# Design review: a nanobody against a plasmid stabilization system protein

The target is a plasmid stabilization system protein from Alteromonadaceae.

Target sequence: MPVYRLTNAADEDLEKIIRYGIRHFGESSAIEFYEGLLSVLNAITNSPDQYPFAFTAHEKFQKAVYESYAVFFVQKPEYIEITRVLRKENYNQLLD

Starting nanobody, numbered sequentially along the chain: EVQLVESGGGLVQAGGSLRLSCVASGITYDLHGMAWYRQPPGNERDWVATILGGVPLYADSVKGRFTVSRDNAKNTLYLQMNSLEPEDTATYYCWDMGSKIWGQGTLVTVSS

All structures and binding outcomes here are computed predictions, not measurements.

## CDR2 and its neighbouring loops on the target helices

In the presence of T50L and L52G, both in CDR2, predicted binding is greatly diminished. Binder Leu52 originally rests against target Ile18, Ile31 and Tyr34, while Thr50 has no lasting contact. The mutant cannot be placed reliably, plausibly because glycine leaves this hydrophobic patch uncovered. The starting design remains the parent sequence.

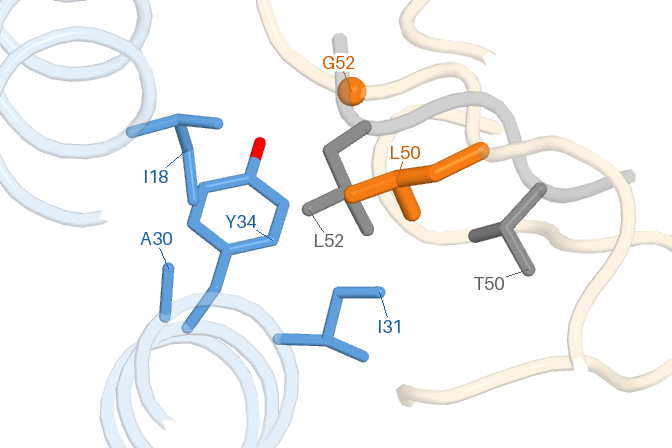
L52G and T50L near target Ile18, Ala30, Ile31 and Tyr34, with old side chains gray, new ones orange and target residues blue. The close-ups each come from a single predicted structure, whose polar contacts are dashed; only those that persist from model to model count as bonds in the text.

After L52R and Y58P in CDR2, predicted affinity is far lower, again without a dependable pose. Arginine would bring charge into the same hydrophobic patch. Binder Tyr58 only grazes target Glu27, but proline there could distort the backbone, so either change may be responsible.

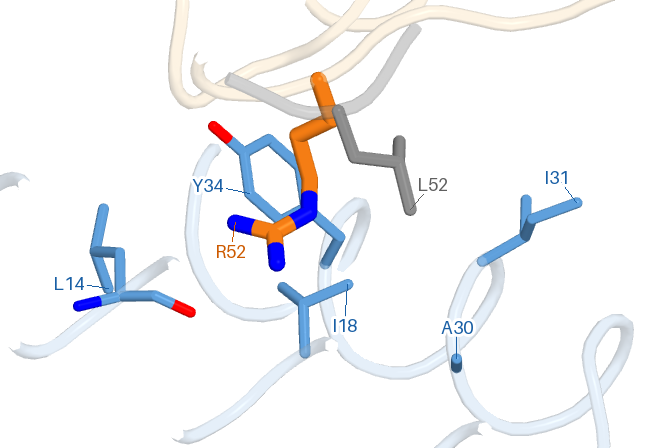
L52R, laid onto the parent's pose, near target Leu14, Ile18, Ile31 and Tyr34.

The D30W and M97E mutant's predicted affinity decreases. In CDR3, Met97 lies against target Tyr34, Glu35 and Leu38, whereas glutamate keeps only Leu38 and may be repelled by Glu35. In CDR1, Trp30 exchanges aspartate's faint strand contacts for target Asn8 and Asp11. The binder shifts, and new salt bridges to target Asp11 and Glu27 apparently do not compensate.

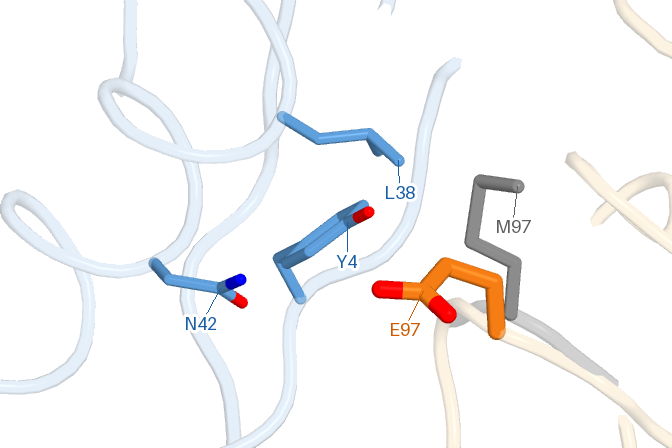
M97E near target Tyr4, Leu38 and Asn42, with the old binder laid onto the new pose.

With H32P in CDR1 and L57F in CDR2, modelled binding appears essentially unaffected. Proline gives up histidine's packing against target Leu6 and most of its contact with Tyr34. Phe57 covers target Ile22, Glu27 and Ile31, as leucine does, and binder Leu52 gains target Ala30. Neither change is kept.

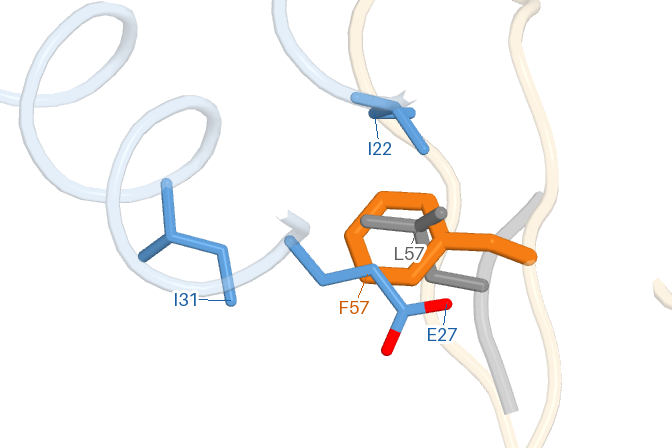
L57F beside target Ile22, Glu27 and Ile31.

After H32N in CDR1 and G53P in CDR2, predicted affinity is higher. Gly53's backbone hydrogen bond to target Tyr34 gives way to a proline ring nestled against target Leu14, Ile18 and Tyr34, and binder Gly54 gains a backbone hydrogen bond to target Arg19. Asn32 touches less than histidine does, so proline's nonpolar surface and rigidity are the likelier explanation, though neither change is tested alone. Both enter the parent sequence.

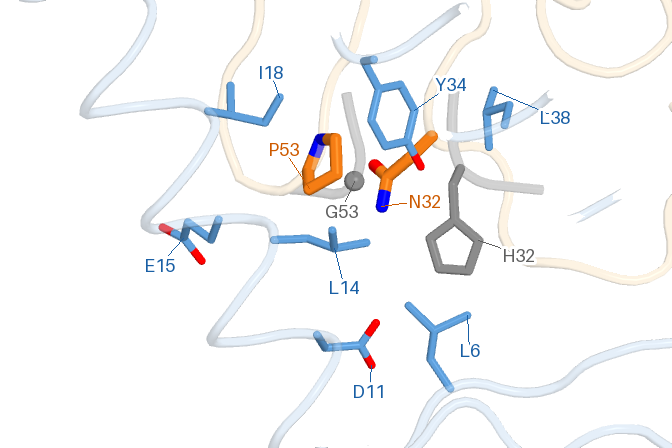
G53P and H32N with target Leu6, Leu14, Ile18 and Tyr34.

The N32I and G33Y mutant's computed affinity falls sharply. In CDR1, Ile32 stays at the edge of target Tyr34, while Tyr33 extends glycine's marginal contact to target Ile31, Tyr34 and Leu38. Binder Met97 loses target Tyr34, and binder Gly98 loses its hydrogen bond to target Asn42, suggesting that the new ring crowds CDR3.

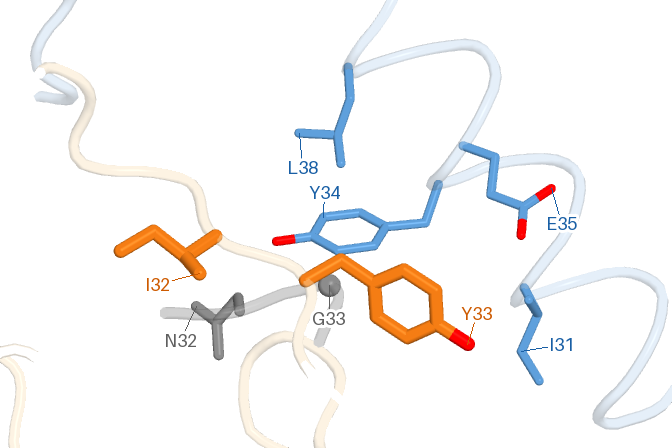
G33Y and N32I with target Ile31, Tyr34, Glu35 and Leu38.

## The CDR2 tip along target Asp11 to Ile22

In the presence of G54Y in CDR2 and W95Q in CDR3, predicted binding is much weaker. Tyr54 keeps the backbone bond to target Arg19, hydrogen-bonds to Asp11 and lies along that helix. However, binder Leu52 loses target Ala30 and Ile31, and binder Pro53 loses target Leu14, so the added contacts may unseat the loop. Gln95 also drops tryptophan's light touch on target Glu35.

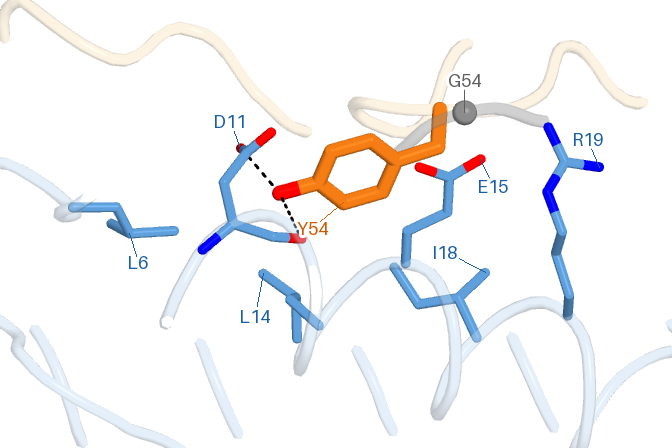
G54Y with target Asp11, Leu14, Glu15, Ile18 and Arg19.

After Y29F in CDR1 and G54N in CDR2, expected affinity is far lower. Phe29 lets go of target Tyr4, and Asn54 hydrogen-bonds to target Asp11 and Glu15 instead of Arg19. Binder Leu52 and Pro53 lose the same contacts as in the previous mutant, which suggests that glycine at 54 helps seat its neighbours.

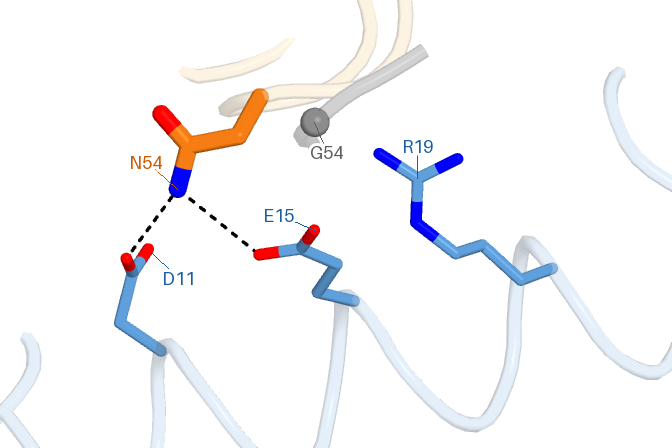
G54N with target Asp11, Glu15 and Arg19.

The L52V and V55I mutant's predicted affinity decreases. Within CDR2, Ile55 matches valine's contacts with target Ile18, Arg19 and Ile22. The shorter Val52 holds target Ile18, Ile31 and Tyr34 but misses Ala30, and binder Pro53 slips off target Leu14. Leucine's reach probably fills this patch better.

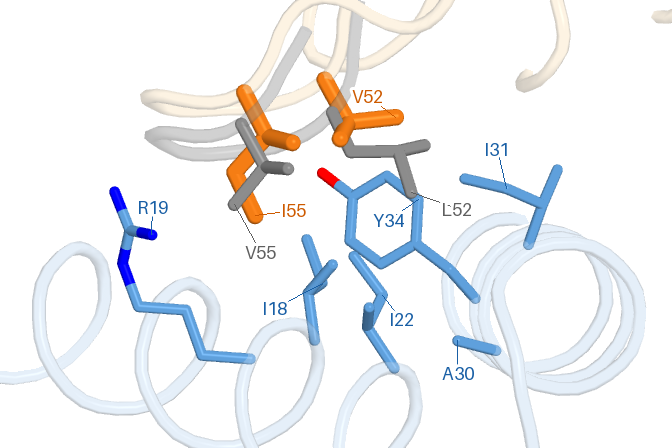
L52V and V55I with target Ile18, Arg19, Ile22, Ala30, Ile31 and Tyr34.

## The CDR2 flanks near target Glu27 and Ile31

With P56T and Y58F in CDR2, modelled binding appears enhanced. Position 56 has no persistent contact before or after, and either ring at 58 only brushes target Glu27. Binder Thr28 gains target Tyr4, while binder Val55 loses target Ile18 and Arg19. These contacts do not explain the improvement. Both changes join the parent sequence.

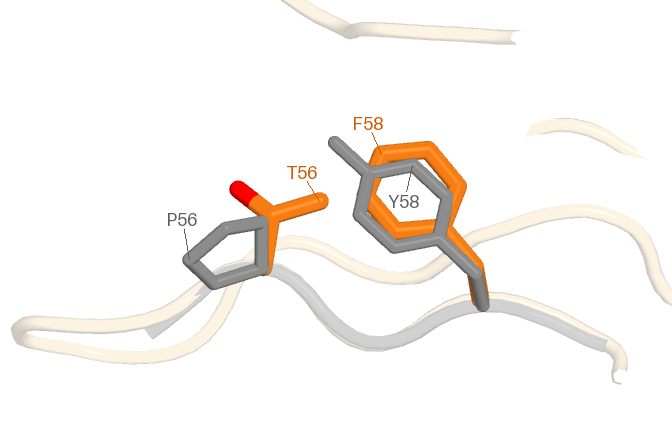
Y58F and P56T, with no target residue close enough to be drawn.

After T50W and F58N in CDR2, predicted affinity is much lower. Trp50 meets target Ile31, as threonine now does, and Asn58 remains marginal to target Glu27. Binder Thr28, Asn32 and Leu52 lose target Tyr4, Tyr34 and Ala30, respectively, perhaps because the bulky indole props the surfaces apart.

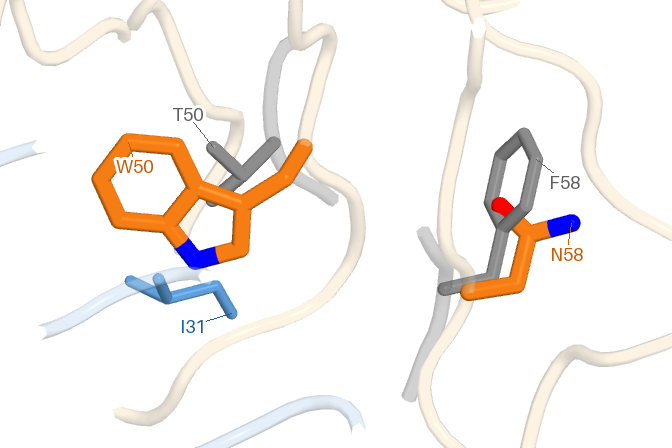
T50W and F58N with target Ile31.

## CDR1 at the target's N-terminal strand

The Y29R and L57F mutant's computed affinity decreases. In CDR1, Tyr29 now only skims target Pro2, whereas Arg29 leans on target Tyr4 as binder Thr28 moves to target Val3. In CDR2, Phe57 adds target Ile22 to Glu27 and Ile31. Since L57F also appears in the earlier neutral mutant, suspicion falls tentatively on arginine.

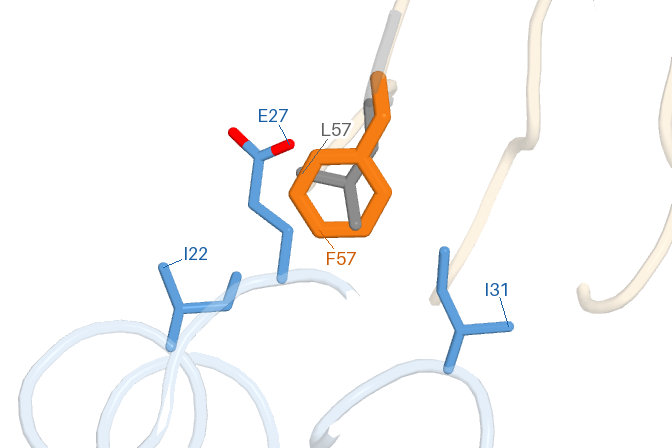
L57F against target Ile22, Glu27 and Ile31.

In the presence of G26K and Y29D in CDR1, predicted binding is greatly diminished. Position 26 stays off the target. Asp29 reaches target Tyr4, but binder Thr28 loses that contact and binder Asn32 loses its packing against target Tyr34. Replacing a flexible glycine and an aromatic ring with charged residues may reshape the loop.

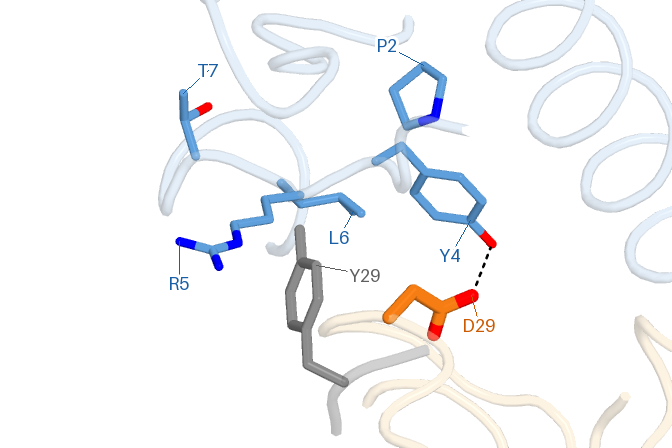
Y29D with target Pro2, Tyr4, Arg5, Leu6 and Thr7.

## CDR3 and CDR1 around target Tyr4

After G33S in CDR1 and G98F in CDR3, expected affinity is lower. Phe98 trades glycine's backbone bond to target Asn42 for packing against target Pro2, Tyr4, Leu38, Leu41 and Asn42. Ser33 presses on target Tyr34, which glycine hardly reaches, while binder Thr28, Asn32 and Leu52 lose contacts. As with G33Y, a side chain at 33 may disturb the fit.

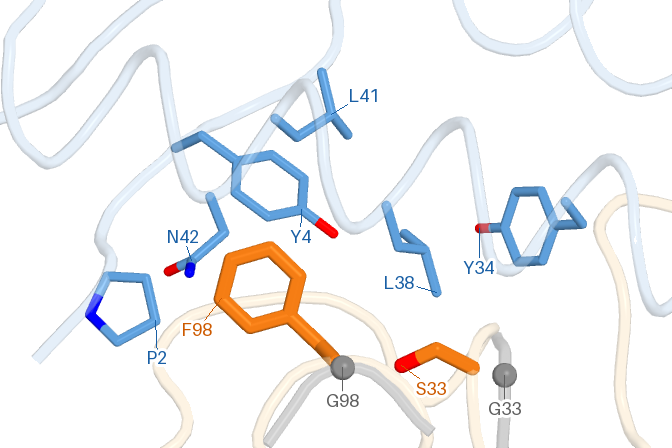
G98F and G33S with target Pro2, Tyr4, Tyr34, Leu38, Leu41 and Asn42.

The G98F and K100Q mutant's predicted affinity increases. In CDR3, Phe98 covers target Val3, Tyr4, Leu38, Leu41 and Asn42, a largely nonpolar surface that glycine cannot fill. Gln100 replaces lysine's salt bridge to target Glu35 with a hydrogen bond, and no contacts are lost elsewhere. This points to G33S as the previous mutant's liability, although the gain could come from either CDR3 change. Both enter the parent sequence.

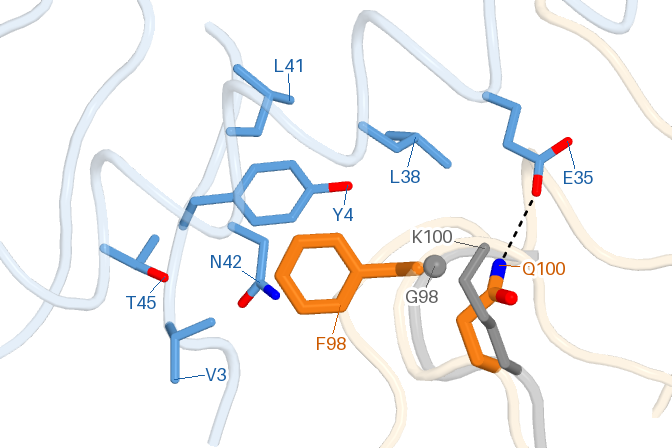
G98F and K100Q with target Val3, Tyr4, Glu35, Leu38, Leu41 and Asn42.

With Y29L in CDR1 and G54S in CDR2, modelled binding appears far weaker. In this parent, Tyr29 rests on target Arg5 and hydrogen-bonds to the backbone of target Leu6; leucine does neither. Ser54 turns a slight contact with target Glu15 into a hydrogen bond, but binder Asn32, Trp47 and Leu52 lose packing. Either change could contribute, and neither is kept.

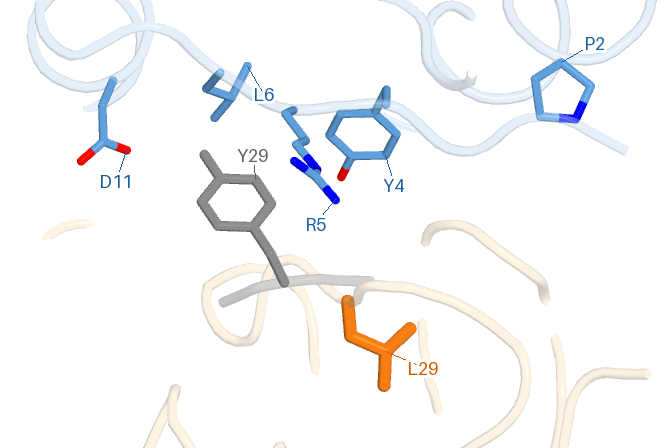
Y29L with target Pro2, Tyr4, Arg5, Leu6 and Asp11.

## The whole interface

The best design carries H32N, G53P, P56T, Y58F, G98F and K100Q. It is predicted to bind far better than the starting nanobody, with a confidently modelled interface.

Final sequence: EVQLVESGGGLVQAGGSLRLSCVASGITYDLNGMAWYRQPPGNERDWVATILPGVTLFADSVKGRFTVSRDNAKNTLYLQMNSLEPEDTATYYCWDMFSQIWGQGTLVTVSS

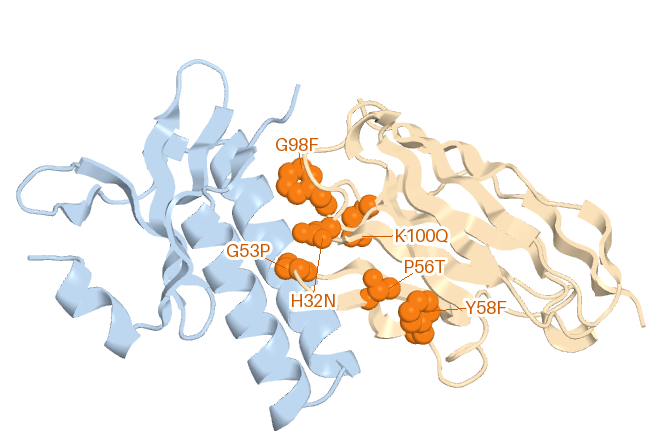
The final complex, with the target pale blue, the binder pale orange and side chains that differ from the start as orange spheres.

The predictions favor closely fitted hydrophobic side chains across the target helices. Binder Leu52 and Pro53 cover the patch around target Leu14, Ile18 and Tyr34, while binder Trp47, Thr50 and Leu57 meet target Ile31. In CDR3, they favor nonpolar Met97 beside target Tyr34 and Leu38, and aromatic Phe98 between target Tyr4 and Leu41. Polar contacts complete the site: binder Tyr29 with the target Leu6 backbone, binder Lys63 with target Glu27, and binder Gln100 with target Glu35.

Because changes come in pairs, advice on single positions remains an inference. The predictions favor keeping glycine at binder positions 33 and 54, tyrosine at 29 and an aromatic ring at 58. They disfavor bulk at 50, a shorter or charged residue at 52, and an acid at 97. Above all, they disfavor new contacts that cost the existing packing around target Ala30, Ile31 and Tyr34.